Interviewer: The target is the PqqA binding protein from Pseudomonadota: MNDPETTPPEIRRDAVPRIARGHRLQFEPAQDCHVLLYPEGMVTLNPSAAEILGRCDGARTVAELCAALSADFGGAAVDDDVHHFLQLARSHGWVTLD

The starting antibody Fv, numbered sequentially along each chain, is: VH: QVQLQESGPGLVKPSETLSLTCTVSGFSVTKATLHWVRQAPGKGLEWLGVISIGGKTNYNTPFTSRLTISVDTSKNQFSLKLSSVTAADTAVYYCARSSFSALDHWGQGTLVTVSS VL: EIVLTQSPDFQSVTPKEKVTITCRASQSVGIGLHWYQQKPDQSPKLLIKHASTLMSGIPSRFSGSGSGTDFTLTINSLEAEDAATYYCQQYYSVIMTFGQGTKLEIK

Structure prediction before any mutation:
Amino acid sequence: MNDPETTPPEIRRDAVPRIARGHRLQFEPAQDCHVLLYPEGMVTLNPSAAEILGRCDGARTVAELCAALSADFGGAAVDDDVHHFLQLARSHGWVTLD
Amino acid sequence: QVQLQESGPGLVKPSETLSLTCTVSGFSVTKATLHWVRQAPGKGLEWLGVISIGGKTNYNTPFTSRLTISVDTSKNQFSLKLSSVTAADTAVYYCARSSFSALDHWGQGTLVTVSS
Amino acid sequence: EIVLTQSPDFQSVTPKEKVTITCRASQSVGIGLHWYQQKPDQSPKLLIKHASTLMSGIPSRFSGSGSGTDFTLTINSLEAEDAATYYCQQYYSVIMTFGQGTKLEIK
Repeated sequence: MNDPETTPPEIRRDAVPRIARGHRLQFEPAQDCHVLLYPEGMVTLNPSAAEILGRCDGARTVAELCAALSADFGGAAVDDDVHHFLQLARSHGWVTLD
Repeated sequence: QVQLQESGPGLVKPSETLSLTCTVSGFSVTKATLHWVRQAPGKGLEWLGVISIGGKTNYNTPFTSRLTISVDTSKNQFSLKLSSVTAADTAVYYCARSSFSALDHWGQGTLVTVSS
Repeated sequence: EIVLTQSPDFQSVTPKEKVTITCRASQSVGIGLHWYQQKPDQSPKLLIKHASTLMSGIPSRFSGSGSGTDFTLTINSLEAEDAATYYCQQYYSVIMTFGQGTKLEIK
């Protein structure tokens, strides 16, 4: 949950997102969707969240992630959606940003 | 210019299959996340499902056994088939595109009536 | 599944008044909450994405706020053409959901 009294920190384009330790992205055939697994449970992911998390590999910047997604989505402008999702993912501890 | 347009029969008999097509322009059907949403007369919006890049589909829980969403890349179209319809399936059906989470482009909608 | 509950279901309003519509999510969606306007016999139109980002071409009298579970759409000085049904929507989970809608009518 974001603190309603503060604006979440901006996601820098040169930050390098990585799925946080103890979390694992996995496709779950029984639910026909991707999930993010952690020790006490799991989170089901819509297709867009799965596409972003699947590129959170600790090896590419936010700018490179946006470029890769945009290319795969026919040149669509994805920056706002990626920034929103990464803010959410950081607040839940799903990803780290360096 | 991004545009989506629904087409198909306006009248379907009970127990038959409702079949609709969405013709898109301004983007490739293979490079987008595409949705079907419906609205029964006087009711709210109901999400039916999505087809993502690569053809992966996800359907709203009540429809998992009756709904098929598919693409036809040669015609730049995607489609909806809803089997075993009843009067409860009478609605305006919209196709829509999302970049990720918001539906930023919508078709004009097409009314489908399920009646004998 | 994430349930979105809007309030009120219906409001009869006078032009120039400030109107506030709320949307409460059953679990946090961060700022991934979007607002749509649907005028009679028209397709929904995206007004605000990510809680507070106003879409191009939408009048500045519309604003949105909130995060987590509690969200607000505000029309600061209602115009007659704002008579419509308003929906909130999320796609944080694998099942996209809409609020039940808030219908605004002009007195």

Designer: All structures and outcomes here come from a prediction model rather than measurement, and real binding may differ.

Interviewer: What does heavy-chain p.Lys56Tyr do?

Designer: Predicted binding is greatly improved, and this variant becomes the reference for comparison. In CDR-H2, lysine rests against target Phe27, while tyrosine also reaches target His34. An aromatic ring plausibly suits these two ring-bearing strand residues better than a flexible, charged chain. Hydrogen bonds also appear elsewhere, including one from heavy-chain Ser101 to target Asp81.

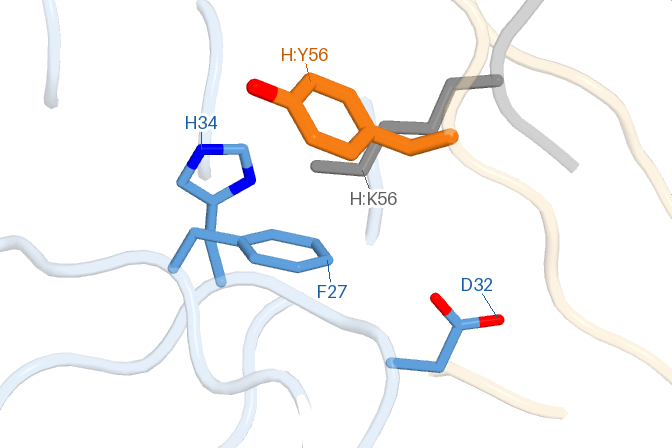
Heavy-chain p.Lys56Tyr, with the old side chain gray, the new one orange, and target Phe27, Asp32 and His34 blue. Dashes in these pictures mark polar contacts in a single prediction; the description keeps to bonds found in a majority of the models.

Interviewer: And light-chain p.Tyr91Ser?

Designer: Predicted affinity decreases. Both residues make a backbone hydrogen bond from CDR-L3 to target Asn46, but only tyrosine lies across target Asn46, Pro47 and Ser48 and hydrogen-bonds to the last. Serine is probably too short to cover that surface, so tyrosine stays.

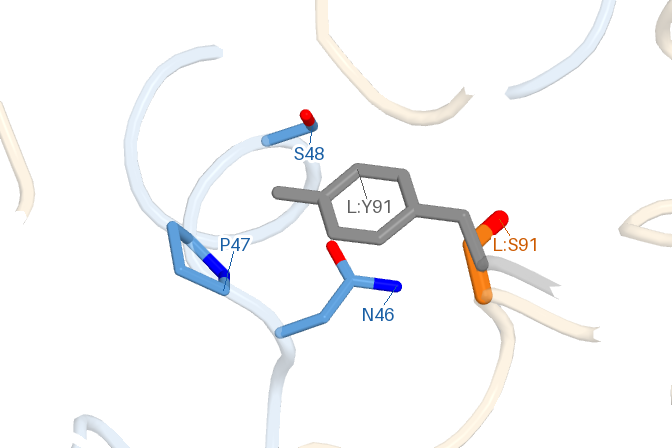
Light-chain p.Tyr91Ser beside target Asn46, Pro47 and Ser48.

Interviewer: How about heavy-chain p.Ser99Asp + light-chain p.Tyr92Phe?

Designer: Predicted binding is sharply reduced. The CDR-H3 serine only grazes the target, whereas aspartate brings a negative charge near target Asp81. In CDR-L3, phenylalanine keeps tyrosine's contact with target Leu88 but loses the backbone hydrogen bond to target Asn46. Charge repulsion is a plausible cause, though either substitution could contribute.

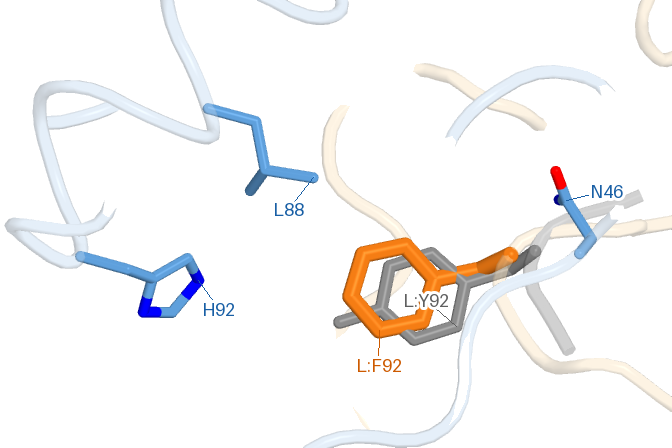
Light-chain p.Tyr92Phe with target Asn46, Leu88 and His92.

Interviewer: What happens with light-chain p.His50Asn + p.Tyr92Leu?

Designer: The pair reduces predicted binding. Histidine in CDR-L2 sits against target Asp80, Asp81 and His84, and asparagine retains just the hydrogen bond to Asp81. Leucine preserves tyrosine's contacts with target Asn46 and Leu88. Losing the histidine ring may matter, but its effect is not isolated, and hydrogen bonds shift elsewhere too.

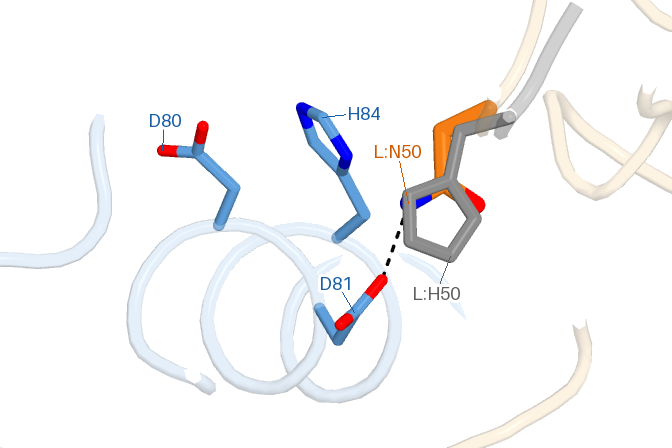
Light-chain p.His50Asn near target Asp80, Asp81 and His84.

Interviewer: What about heavy-chain p.Phe100Tyr?

Designer: Predicted affinity decreases steeply. This CDR-H3 phenylalanine occupies a largely hydrophobic pocket lined by target Ile52, Leu69, Phe73 and Val78. Tyrosine sits differently, leaving the last three and meeting target Ala49 and Phe85. Burying a hydroxyl without a good partner is costly, which may explain the shift.

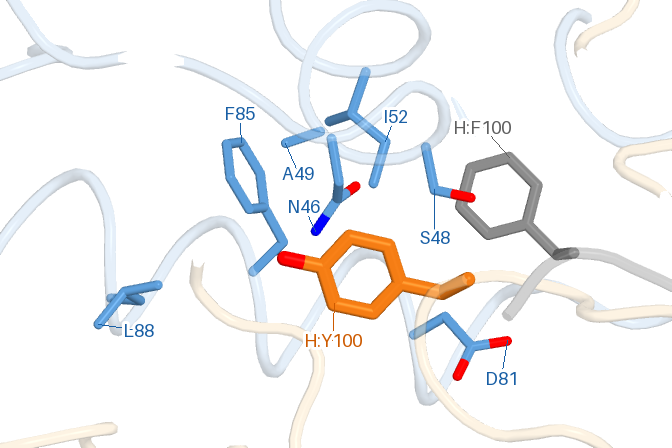
Heavy-chain p.Phe100Tyr among target Ser48, Ala49, Ile52, Asp81 and Phe85.

Interviewer: And light-chain p.Gly30Tyr?

Designer: Predicted binding is improved, making this the new reference. Glycine has no lasting contact with the target, while tyrosine extends from CDR-L1 to target Leu88, probably covering more hydrophobic helix surface. Elsewhere, heavy-chain Thr57 gains a backbone hydrogen bond to target Asp32, and light-chain Lys49 a salt bridge to target Asp81.

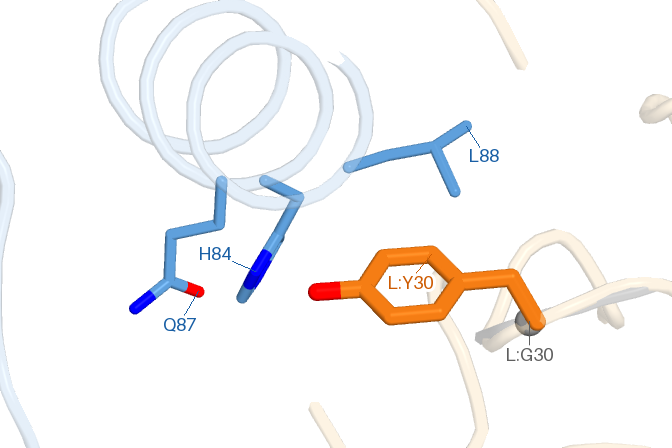
Light-chain p.Gly30Tyr with target His84, Gln87 and Leu88.

Interviewer: How does light-chain p.Thr53Ser fare?

Designer: Predicted binding is essentially unchanged. Either residue at this CDR-L2 position just brushes target Asp80, so threonine's methyl group seems to contribute little. The reference keeps threonine.

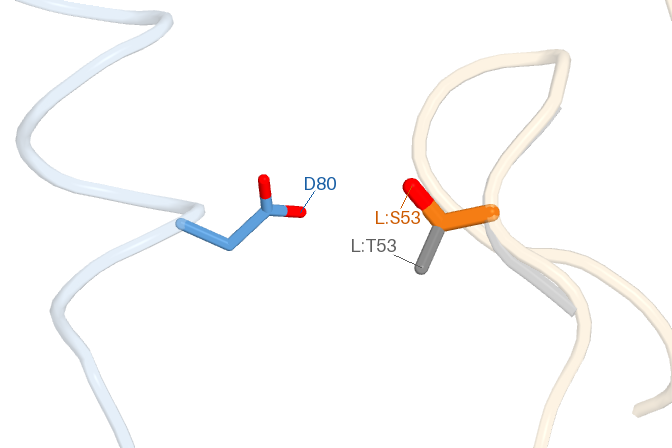
Light-chain p.Thr53Ser beside target Asp80.

Interviewer: What comes of heavy-chain p.Tyr56Asn + light-chain p.Tyr91Leu?

Designer: There is a large decrease in predicted affinity. The pair removes one ring from target Phe27, Asp32 and His34 and another from target Asn46, Pro47 and Ser48. The model cannot place this variant reliably, so its new contacts are unknown, as is each substitution's share of the loss.

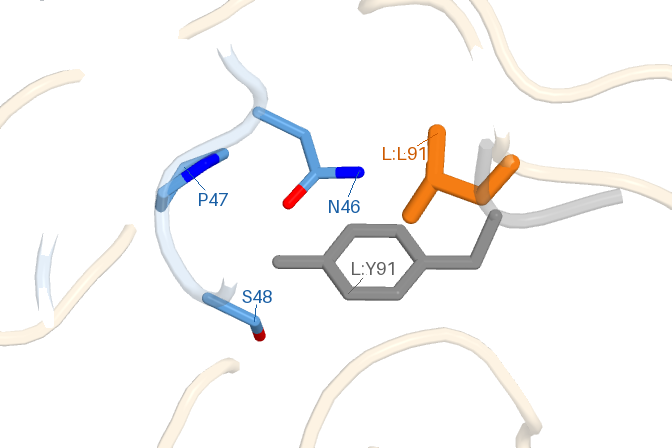
Light-chain p.Tyr91Leu with target Asn46, Pro47 and Ser48.

Interviewer: And heavy-chain p.Phe100Asn?

Designer: Predicted binding is greatly reduced. The arrangement of the complex is again too uncertain to read contacts from. My inference is that a small polar amide is a poor replacement for phenylalanine among target Ile52, Leu69 and Val78.

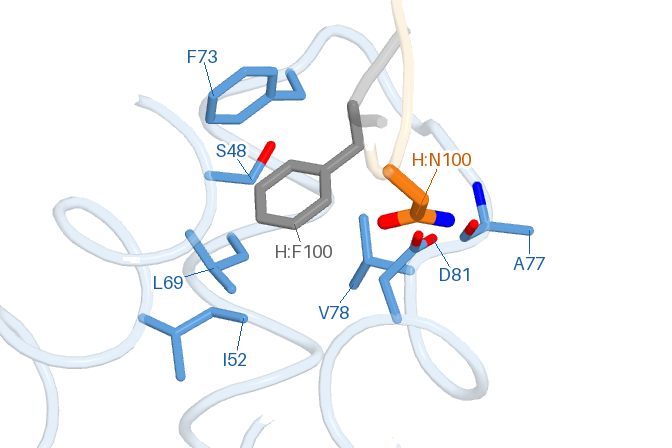
Heavy-chain p.Phe100Asn, overlaid on the reference pose, with target Ile52, Leu69, Phe73 and Val78.

Interviewer: What does heavy-chain p.Ile53Trp give?

Designer: Predicted affinity decreases substantially. Isoleucine in CDR-H2 leans on target Phe73, and tryptophan adds target Glu51. However, heavy-chain Lys31 loses contact with target Ala71 and Gly74, and heavy-chain Thr57 loses its backbone hydrogen bond to target Asp32. The bulky ring may displace its neighbours.

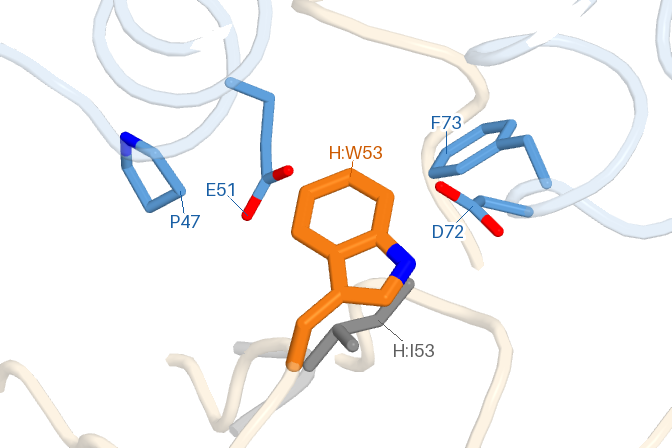
Heavy-chain p.Ile53Trp near target Pro47, Glu51, Asp72 and Phe73.

Interviewer: How about heavy-chain p.Phe100Pro?

Designer: Predicted binding is about the same, and the reference retains phenylalanine. Proline still touches target Ser48, Phe73 and Asp81, but gives up the rest of the pocket and the backbone hydrogen bond to Ser48. The contacts do not explain this tolerance. Given tyrosine and asparagine, being nonpolar may matter more than filling the pocket, and proline might also steady the loop.

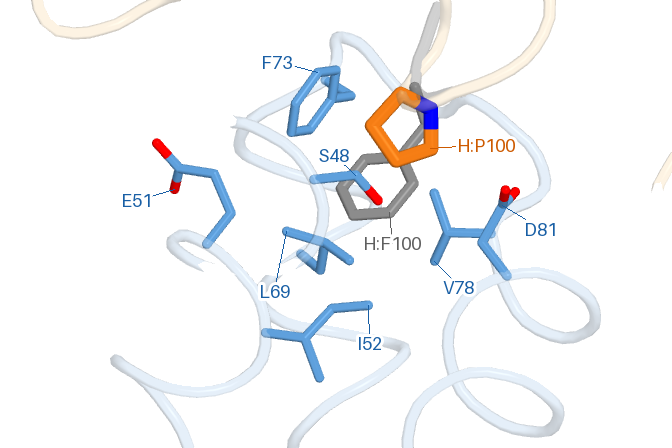
Heavy-chain p.Phe100Pro among target Ser48, Ile52, Leu69, Phe73 and Asp81.

Interviewer: And heavy-chain p.Thr57Ala + light-chain p.Lys49Arg?

Designer: Together they reduce predicted binding. Alanine in CDR-H2 keeps the backbone hydrogen bond to target Asp32 but lacks threonine's side-chain bond. In the light-chain framework, arginine moves the salt bridge from target Asp81 to Asp80, and heavy-chain Ser101 also loses its bond to target Asp81. Either substitution could be responsible.

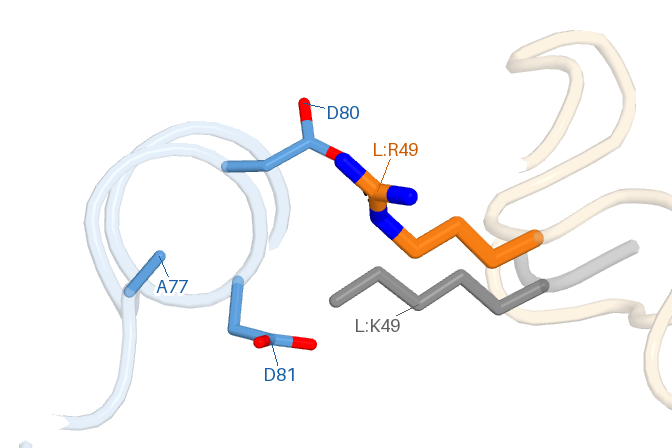
Light-chain p.Lys49Arg with target Ala77, Asp80 and Asp81.

Interviewer: What happens with heavy-chain p.Tyr56Ile + light-chain p.Tyr30Gly?

Designer: Predicted affinity decreases. Isoleucine reaches target Phe27 but misses Asp32 and His34, while glycine gives up target Leu88. Heavy-chain Thr57 also loses its hydrogen bonds to target Asp32. This fits the earlier gain from each tyrosine, and both stay.

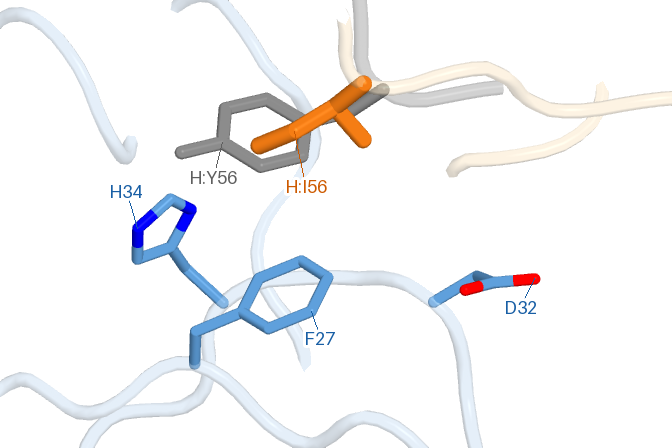
Heavy-chain p.Tyr56Ile beside target Phe27, Asp32 and His34.

Interviewer: What about heavy-chain p.Ser101Asn?

Designer: Predicted binding is strongly reduced. Serine hydrogen-bonds to target Asp81, whereas asparagine bonds to target Ser48, and neighbouring heavy-chain Phe100 loses its own backbone bond to that residue. The longer side chain may upset how CDR-H3 sits between the target helices.

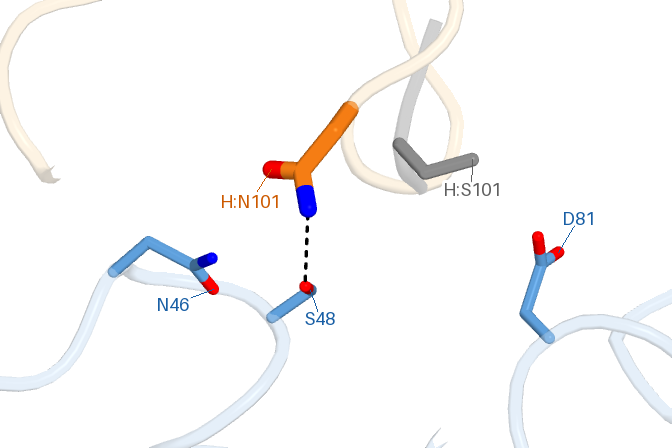
Heavy-chain p.Ser101Asn with target Asn46, Ser48 and Asp81.

Interviewer: And light-chain p.Val94Gln?

Designer: The decrease in predicted affinity is large. Valine in CDR-L3 fits against target strand residues Cys33 and Thr44, which glutamine only skims. Heavy-chain Thr57 and Asn58 each lose a hydrogen bond to target Asp32 as well. This spot appears to suit a compact hydrophobic group better than a long polar one.

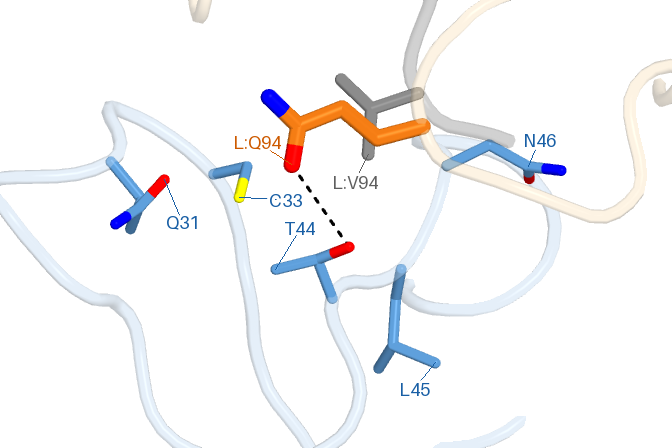
Light-chain p.Val94Gln near target Gln31, Cys33 and Thr44.

Interviewer: What does light-chain p.Thr53Lys do?

Designer: It leaves predicted binding effectively unchanged, so threonine stays. Lysine turns a glancing contact with target Asp80 into a salt bridge, while light-chain Tyr91 loses a hydrogen bond to target Ser48. These may offset each other, or a salt bridge at the rim may add little because water competes for the charges.

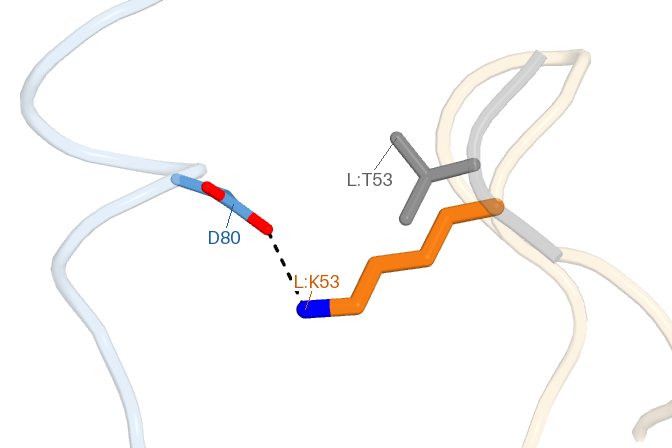
Light-chain p.Thr53Lys beside target Asp80.

Interviewer: How about heavy-chain p.Thr33His + p.Gly54Arg?

Designer: Predicted affinity increases greatly, and the variant becomes the reference. In CDR-H1, threonine scarcely reaches target Phe73; histidine nestles against target Pro47 and Phe73 and hydrogen-bonds to target Ser48. In CDR-H2, arginine forms salt bridges with target Glu51 and Asp72, where glycine has no stable contact. These gains apparently outweigh the nearby positive charge of target Arg55 and some contacts lost by light-chain Tyr91. The credit belongs to the pair.

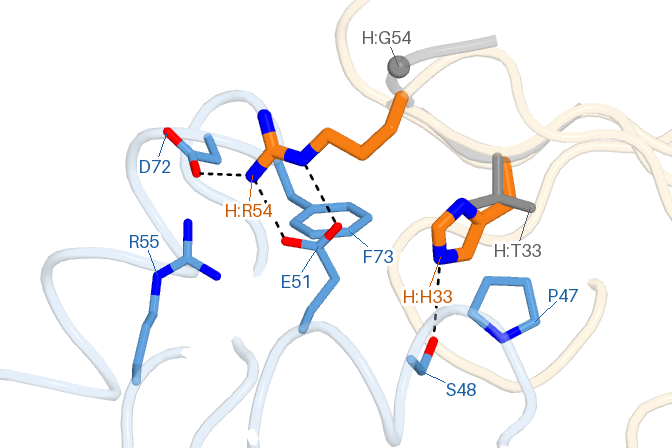
Heavy-chain p.Thr33His + p.Gly54Arg with target Pro47, Ser48, Glu51, Arg55, Asp72 and Phe73.

Interviewer: And heavy-chain p.His33Ile + p.Arg54Gly?

Designer: Predicted binding is much reduced. Isoleucine still contacts target Pro47 and Phe73, but its side chain cannot hydrogen-bond to target Ser48, and glycine forfeits the salt bridges. That suggests the polar interactions matter, without showing which position matters more.

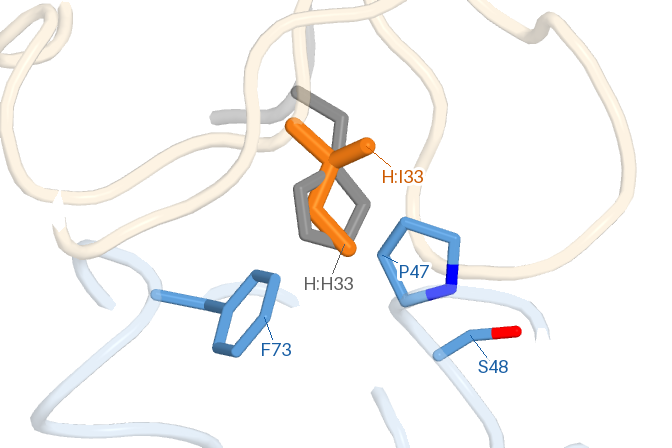
Heavy-chain p.His33Ile near target Pro47, Ser48 and Phe73.

Interviewer: Which design is best overall?

Designer: The one carrying heavy-chain p.Thr33His + p.Gly54Arg + p.Lys56Tyr and light-chain p.Gly30Tyr, with greatly improved predicted binding over the start. Its sequence is: VH: QVQLQESGPGLVKPSETLSLTCTVSGFSVTKAHLHWVRQAPGKGLEWLGVISIRGYTNYNTPFTSRLTISVDTSKNQFSLKLSSVTAADTAVYYCARSSFSALDHWGQGTLVTVSS VL: EIVLTQSPDFQSVTPKEKVTITCRASQSVYIGLHWYQQKPDQSPKLLIKHASTLMSGIPSRFSGSGSGTDFTLTINSLEAEDAATYYCQQYYSVIMTFGQGTKLEIK

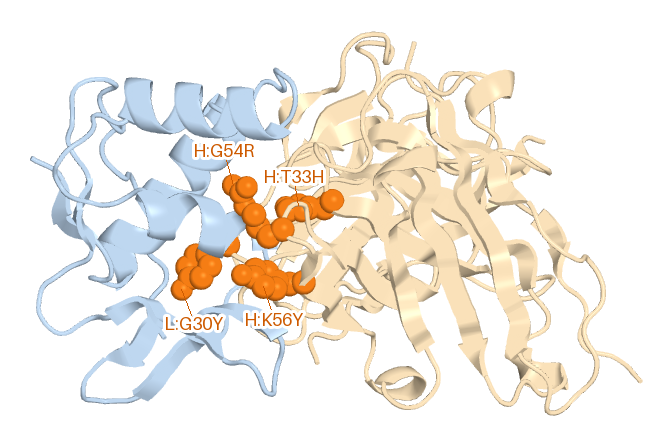
The whole final complex, with the target pale blue, the binder pale orange and side chains that differ from the start as orange spheres.

Interviewer: So what does this target want from a binder?

Designer: The predictions favor a nonpolar residue at heavy-chain 100, facing the target's hydrophobic pocket, with a small serine at heavy-chain 101 bonding to target Asp81. Around them, they favor tyrosines: heavy-chain 56 against target Phe27 and His34, light-chain 30 against target Leu88, and light-chain 91 against target Asn46. Compact hydrophobic side chains suit heavy-chain 53 and light-chain 94. Heavy-chain His33 and Arg54 are favored together, supplying a hydrogen bond to target Ser48 and a positive charge for target Glu51 and Asp72. Light-chain 53 tolerates both serine and lysine.

The predictions argue against polar groups at heavy-chain 100 or light-chain 94, and against extra bulk at heavy-chain 53 or 101. Less certainly, because the evidence comes from paired substitutions, they also disfavor placing a negative charge near target Asp81 or removing the histidine ring at light-chain 50.